How a small binder holds a helical face of leucine, alanine and charge

How does a small protein hold a helical surface where leucines and alanines lie among arginines, aspartate and glutamate? Greasy side chains there call for greasy partners, while each charged one calls for an opposite charge or at least a polar neighbor. A binder has to answer both demands at once. The target is the zinc finger DksA/TraR C4-type domain-containing protein from Aquabacterium sp., and the binder is a minibinder of 69 residues. Structures and outcomes alike are computed, not measured: each effect comes from comparing how a structure prediction model scores the interfaces.

Target sequence: MTQLKQPAVAPPMVRGVKKPDGRRPMSIRNDTTQAGMQAARQALLNQRADLALEILSLRERLSQAAQGMPEATSGGSASAALGAEEDDCVSRLQHAQAELEAVLAALQRQDDGCWGECTLCGEAIAAARLQAMPSAALCLACQQDIERRGQRPA

Starting binder sequence: PSPEEVEEMIDLLEGVFAQVPDPKEVKRRVREELPKSDVTPDMVRRLMRIVPDPTRLIEGLFEFIRVNQ

On the target, Ala49, Ala52, Leu53, Ile55 and Leu56 supply most of the greasy surface, with Leu100 and Leu104 on another helix. Arg48, Asp50, Arg59 and Glu60 supply the charge. The binder meets them with helix 3, helix 4 and nearby loops. Each design below changes the parent, meaning the best design so far.

1. Problem: Design 1 puts lysine in place of Arg56, on binder helix 4. Both side chains are positive, so does the swap matter? Solution: Yes, predicted affinity is much lower, and the parent stays. Arg56 forms a salt bridge with target Glu60, and Lys56 still forms it. Asn68 even gains a backbone hydrogen bond to target Arg48. The contacts therefore do not explain the drop.

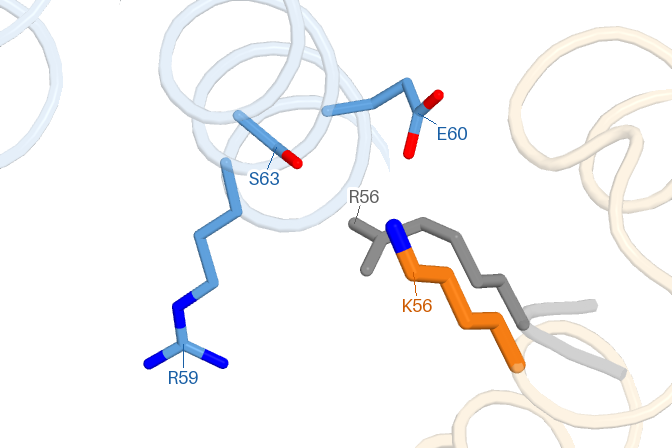
Lysine in place of binder Arg56, near target Arg59, Glu60 and Ser63, with the old side chain gray, the new one orange and the target's residues blue. Throughout, dashed lines are the polar contacts of just the one model drawn; the description keeps to bonds found in a majority of the models.

2. Problem: Design 2 puts asparagine in place of Gln69, the binder's last residue. What does one carbon less do at the chain end? Solution: Predicted affinity is lower, so the parent is kept. Gln69 only grazes target Arg48, and Asn69 does the same. Nothing in these contacts accounts for the loss.

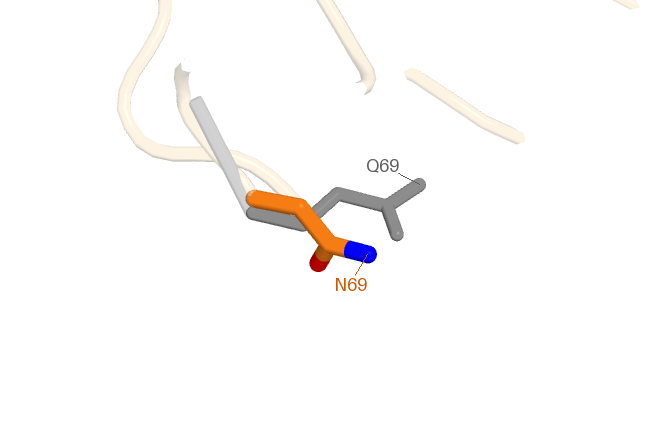
Asparagine in place of binder Gln69, with no target residue close enough to be drawn.

3. Problem: Design 3 puts aspartate in place of Arg46, on binder helix 3. What follows when a positive side chain becomes a negative one? Solution: Predicted affinity falls a long way, and the parent is unchanged. Arg46 pairs with target Asp50 and also lies against Leu53. Asp46 keeps only the Leu53 contact. A likely reason is repulsion, since a negative side chain now sits near the negative Asp50.

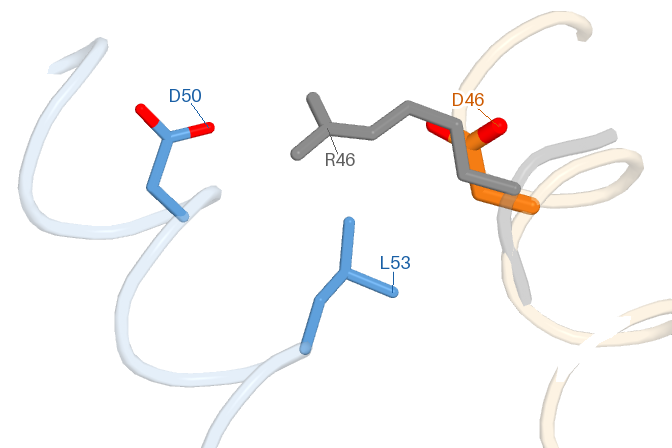
Aspartate in place of binder Arg46, beside target Asp50 and Leu53.

4. Problem: Design 4 combines three mutations: leucine in place of Met43 on helix 3, and glutamate in place of Arg56 and alanine in place of Phe64, both on helix 4. Can the interface take all three? Solution: It is predicted to bind with much lower affinity, and the parent remains. In the parent, Met43 touches target Ala49, Arg56 pairs with Glu60, and Phe64 covers Ala49, Ala52, Leu53 and Leu56. The model gives no reliable placement for the new side chains. Glutamate facing Glu60 may contribute through like charge, but the three effects cannot be separated.

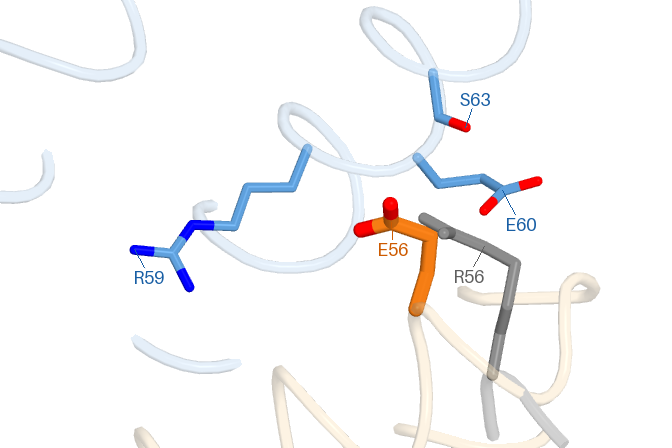
Glutamate in place of binder Arg56, near target Arg59, Glu60 and Ser63.

5. Problem: Design 5 puts phenylalanine in place of Leu47, on binder helix 3. Does a larger greasy side chain grip a greasy surface better? Solution: No, predicted affinity is much lower and the parent stands. Leu47 rests on target Leu53, and Phe47 reaches both Leu53 and Leu56. Meanwhile binder Phe64 loses its contact with Ala49. The bulkier ring perhaps disturbs its neighbors, so that added contact does not pay.

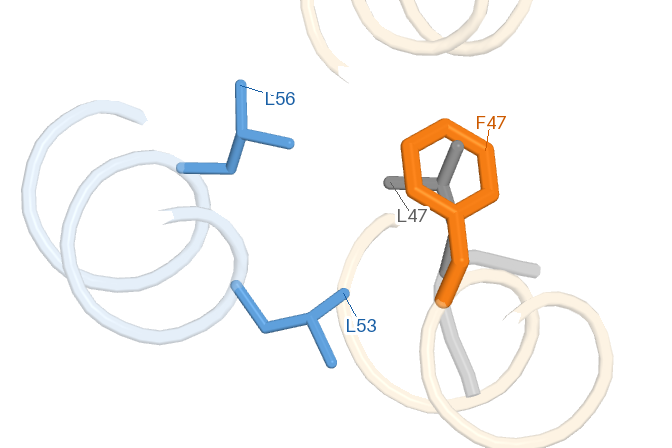
Phenylalanine in place of binder Leu47, beside target Leu53 and Leu56.

6. Problem: Design 6 makes three mutations: asparagine in place of Asp38 in a loop, valine in place of Ile50 on helix 3, and glutamate in place of Pro52 in the next loop. What happens when a charge, a greasy side chain and a proline all change? Solution: Predicted affinity drops sharply, leaving the parent in place. Asp38 pairs with target Arg48, Ile50 covers Leu53, Leu56 and Ser57, and Pro52 just brushes Glu60. None of the replacements has a dependable modelled position. Placing glutamate near Glu60 could add repulsion, though the blame cannot be divided among the three.

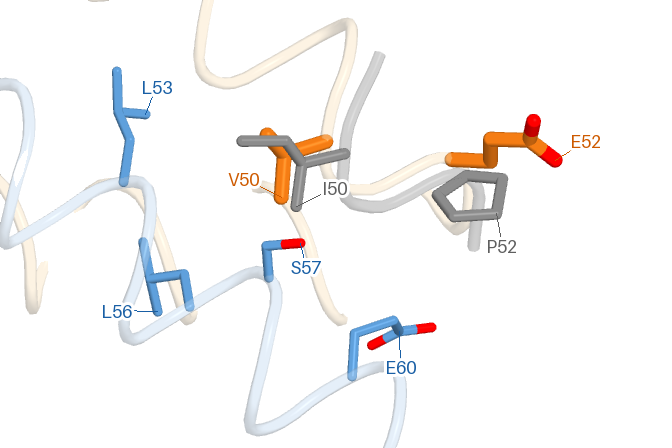
Valine in place of binder Ile50 and glutamate in place of Pro52, near target Leu53, Leu56, Ser57 and Glu60.

7. Problem: Design 7 puts glycine in place of Val67, near the end of binder helix 4. How much rides on this modest side chain? Solution: A great deal, it seems: predicted affinity is much lower, and the parent carries on. Val67 lies against target Arg48 and Leu100. The pose around Gly67 is uncertain, but glycine has no side chain to fill that space, which probably costs greasy contact.

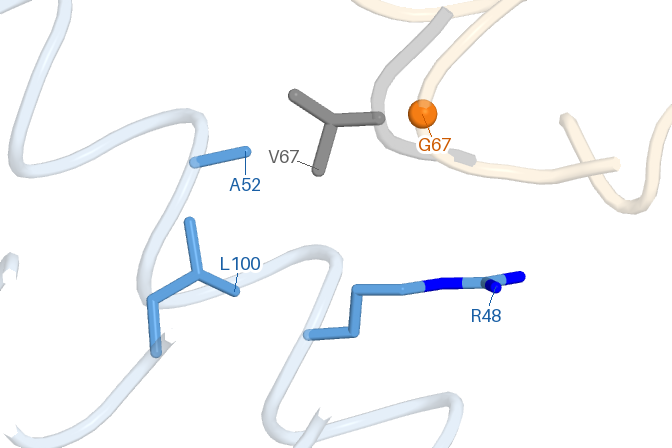
Glycine in place of binder Val67, near target Arg48, Ala52 and Leu100.

8. Problem: Design 8 puts alanine in place of Ile50, on binder helix 3. Is a small greasy side chain enough here? Solution: Apparently not, as predicted affinity is far lower and the parent is retained. Ile50 touches target Leu53, Leu56 and Ser57, while Ala50 reaches only Ser57. Pro52 gains contact with Glu60, without rescuing the design. Alanine is probably too small to cover the leucines.

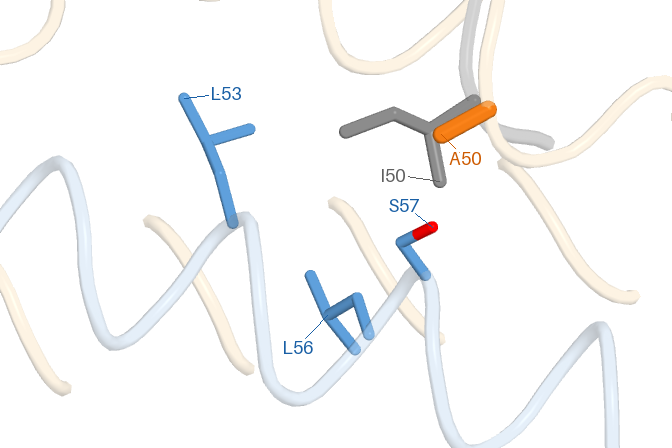
Alanine in place of binder Ile50, beside target Leu53, Leu56 and Ser57.

9. Problem: Design 9 puts glutamine in place of Asp38, in a binder loop. Must the partner of an arginine carry a charge? Solution: Predicted affinity is about the same, and the parent is kept. Asp38 forms a salt bridge with target Arg48; Gln38 forms a hydrogen bond to it instead. A polar side chain seems able to stand in for the charged one here.

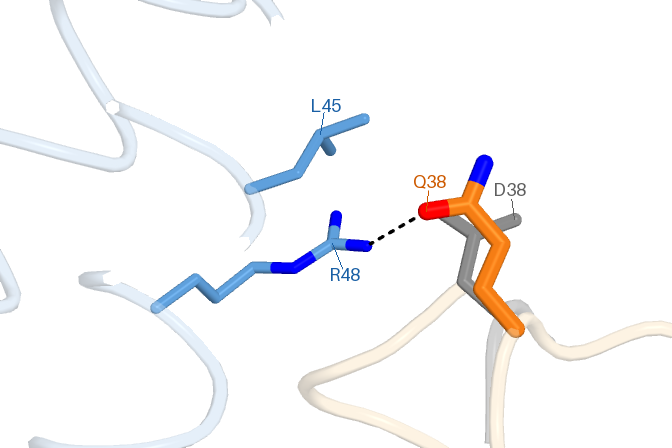
Glutamine in place of binder Asp38, near target Leu45 and Arg48.

10. Problem: Design 10 puts glutamate in place of Gln69, at the binder's end. Does a negative charge help near target Arg48? Solution: Predicted affinity is lower, and the parent does not change. Gln69 scarcely meets Arg48, whereas Glu69 makes a hydrogen bond to it through its backbone, not its side chain. The contacts offer no reason for the decline.

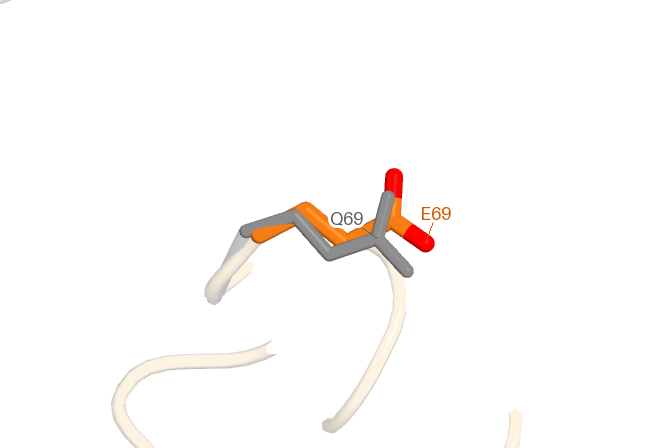
Glutamate in place of binder Gln69, with no target residue close enough to be drawn.

11. Problem: Design 11 puts histidine in place of Arg46, on binder helix 3. Can an aromatic, weakly basic ring do an arginine's work? Solution: Not by this prediction: affinity is expected to be much lower, so the parent holds. Arg46 pairs with target Asp50 and lies along Leu53. His46 has no trustworthy modelled position, so the cause stays open.

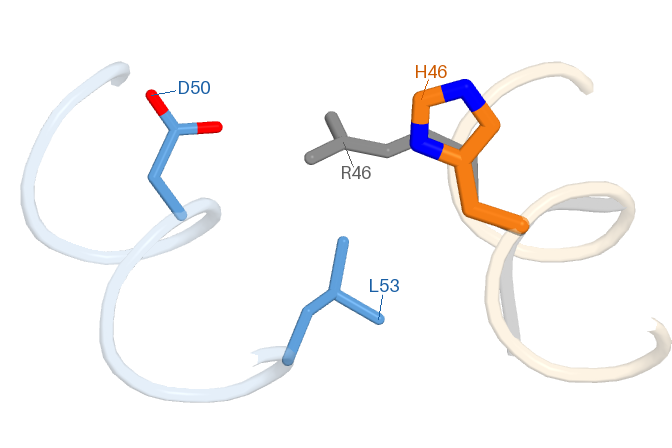
Histidine in place of binder Arg46, beside target Asp50 and Leu53.

12. Problem: Design 12 puts leucine in place of Asn68, near the end of binder helix 4. Is it wise to trade a polar side chain for a greasy one? Solution: Here it is; predicted affinity is higher, and this design becomes the parent. Asn68 has a hydrogen bond to target Arg48 and lies against it. Leu68 gives up the bond, stays against Arg48 and adds Ala49. A greasy side chain likely suits the alanine better.

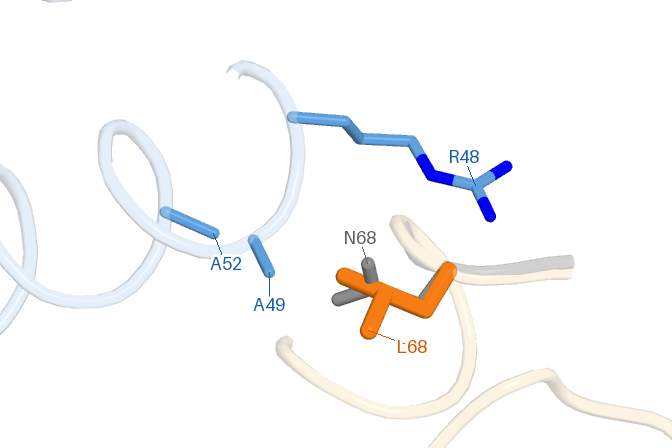
Leucine in place of binder Asn68, near target Arg48, Ala49 and Ala52.

13. Problem: Design 13 adds three mutations on helix 4: lysine in place of Arg56, phenylalanine in place of Glu63, and leucine in place of Phe64. Can the helix rearrange its greasy side chains? Solution: Yes, predicted affinity is higher, and all three mutations join the parent. Lys56 keeps the salt bridge with target Glu60 and adds a hydrogen bond to Ser63. Glu63 has no steady contact in this parent, but Phe63 covers Ala52, Ile55 and Leu56. Leu64 keeps Ala52, Leu53 and Leu56 while losing Ala49. Elsewhere, Met43 gains Leu53, Pro52 gains Glu60, and Leu47 loses Leu53. Phenylalanine at 63 plausibly suits its greasy neighbors, but the gain belongs to the group.

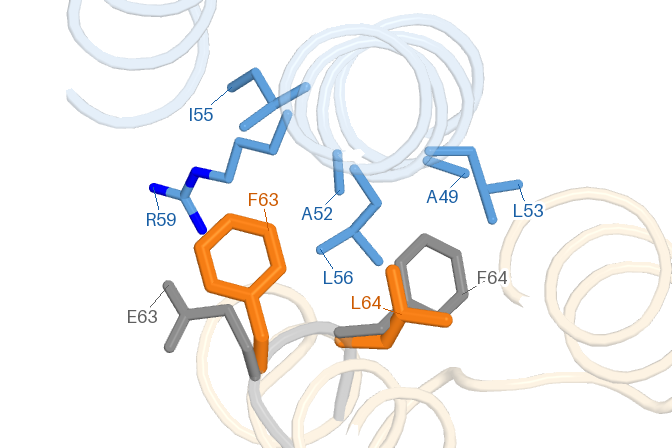
Leucine in place of binder Phe64 and phenylalanine in place of Glu63, near target Ala49, Ala52, Leu53, Ile55, Leu56 and Arg59.

14. Problem: Design 14 puts arginine in place of Ile50, on binder helix 3. Can a long charged side chain serve where a greasy one sits? Solution: Predicted affinity is lower, and the parent stays. Ile50 now touches target Leu53 and Ser57; Arg50 keeps only Ser57. Leu68 also loses Ala49. Charge is probably a poor match for Leu53.

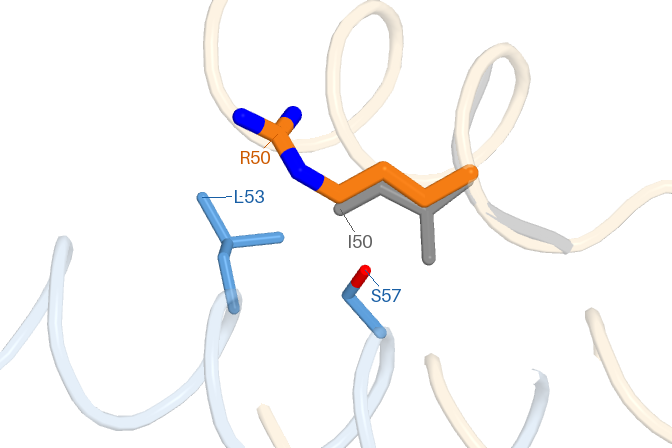
Arginine in place of binder Ile50, with the old binder laid onto the new pose, beside target Leu53 and Ser57.

15. Problem: Design 15 makes three mutations: tryptophan in place of Met43 on helix 3, and tyrosine in place of Gly60 and tryptophan in place of Phe63 on helix 4. Does more aromatic bulk help? Solution: Predicted affinity is much lower, and the parent is untouched. Met43 covers target Ala49 and Leu53, Gly60 lightly meets Leu56, and Phe63 covers Ala52, Ile55 and Leu56. The new side chains are not placed with confidence. Their size may be too much together, but no single one can be blamed.

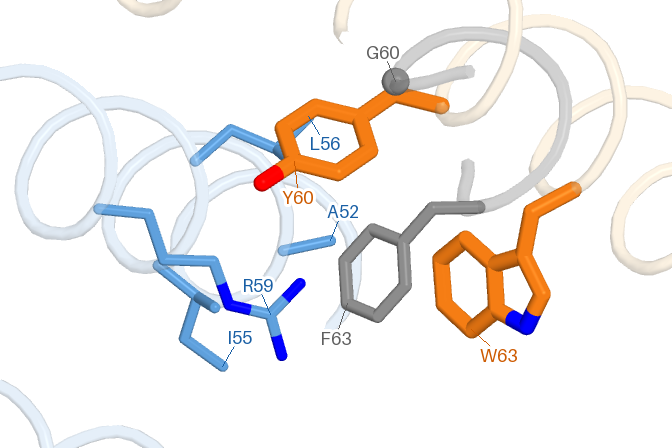
Tryptophan in place of binder Phe63 and tyrosine in place of Gly60, laid onto the earlier design's pose, near target Ala52, Ile55, Leu56 and Arg59.

16. Problem: Design 16 puts histidine in place of Met43, on binder helix 3. Does this position insist on a greasy side chain? Solution: Predicted affinity barely moves, so the parent is kept. Met43 touches target Ala49 and Leu53, and His43 holds Ala49 alone. The Leu53 contact from this position seems dispensable, perhaps because other binder residues also cover that leucine.

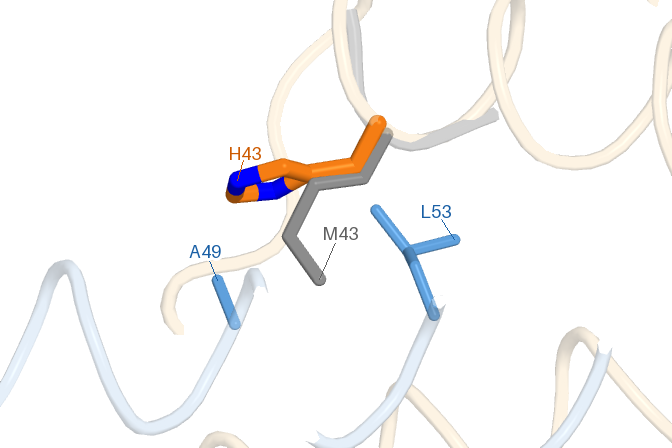
Histidine in place of binder Met43, beside target Ala49 and Leu53.

17. Problem: Design 17 puts glutamine in place of Arg46, on binder helix 3. What if the charge goes but a long polar side chain remains? Solution: Predicted affinity is essentially level, and the parent remains. Arg46 pairs with target Asp50 and touches Leu53; Gln46 loses the salt bridge and keeps Leu53. A neutral side chain avoids repelling Asp50, which may be why this change is tolerated.

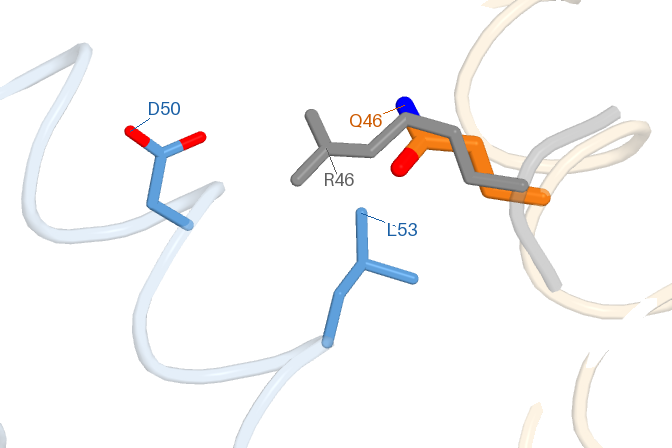
Glutamine in place of binder Arg46, beside target Asp50 and Leu53.

18. Problem: Design 18 puts phenylalanine in place of Val67, near the end of binder helix 4. Does a larger greasy side chain improve the fit? Solution: No, predicted affinity is much lower, and the parent is not replaced. Val67 lies against target Arg48 and Leu100, but Phe67 shifts to Leu104. Pro52 also loses Glu60. The ring is probably too large for the place valine fills.

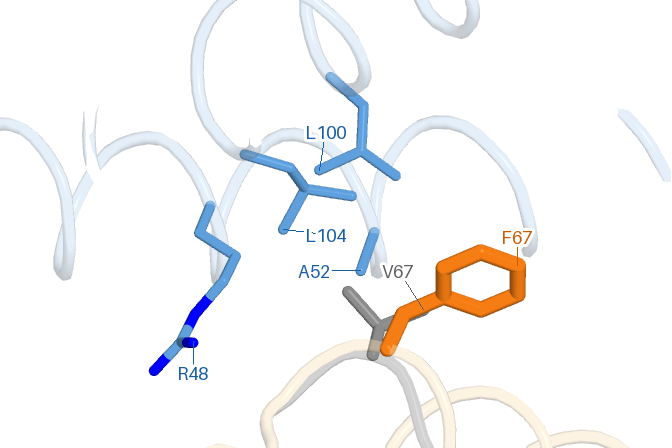
Phenylalanine in place of binder Val67, near target Arg48, Ala52, Leu100 and Leu104.

The overall best is the parent formed in design 13. It carries Lys56, Phe63, Leu64 and Leu68, and its predicted affinity is much higher than the starting design's.

Final binder sequence: PSPEEVEEMIDLLEGVFAQVPDPKEVKRRVREELPKSDVTPDMVRRLMRIVPDPTKLIEGLFFLIRVLQ

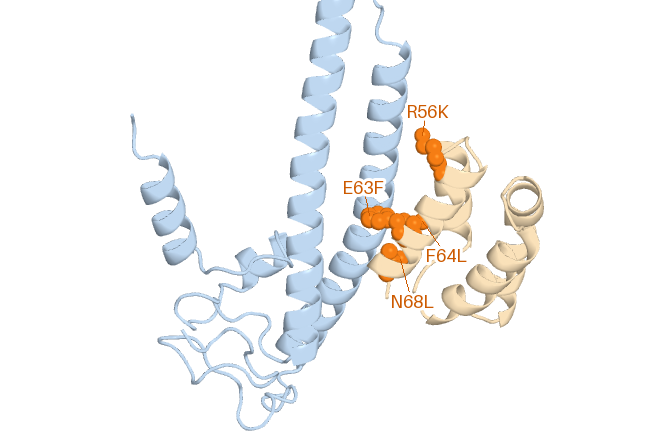
The whole final complex, with the target pale blue, the binder pale orange and the side chains that differ from the start shown as orange spheres.

What does this target want from a binder? The predictions favor a greasy core on helix 4. Leucine at 68 suits Arg48 and Ala49. Phenylalanine at 63 and leucine at 64 cover Ala52, Leu53, Ile55 and Leu56, although they are favored only as a set that includes Lys56. Valine is favored at 67, where both glycine and phenylalanine fare much worse. On helix 3, isoleucine is favored at 50 over alanine or arginine, and leucine at 47 over phenylalanine in the original setting.

Charge needs more careful reading. Near Asp50, position 46 favors arginine or, in the later parent, glutamine; aspartate and histidine do badly in the earlier one. Near Arg48, position 38 accepts aspartate or glutamine. At 56, lysine fares badly alone in the starting design yet belongs to the favored set later, so its value seems to depend on its surroundings. Position 43 tolerates methionine or histidine. At the chain end, glutamine is favored over asparagine or glutamate, for reasons the contacts do not show.

The predictions advise against placing negative charge beside Asp50, emptying the spaces that Ile50 and Val67 fill, or assuming that a bigger ring grips better. Whether any of these designs truly binds remains unknown.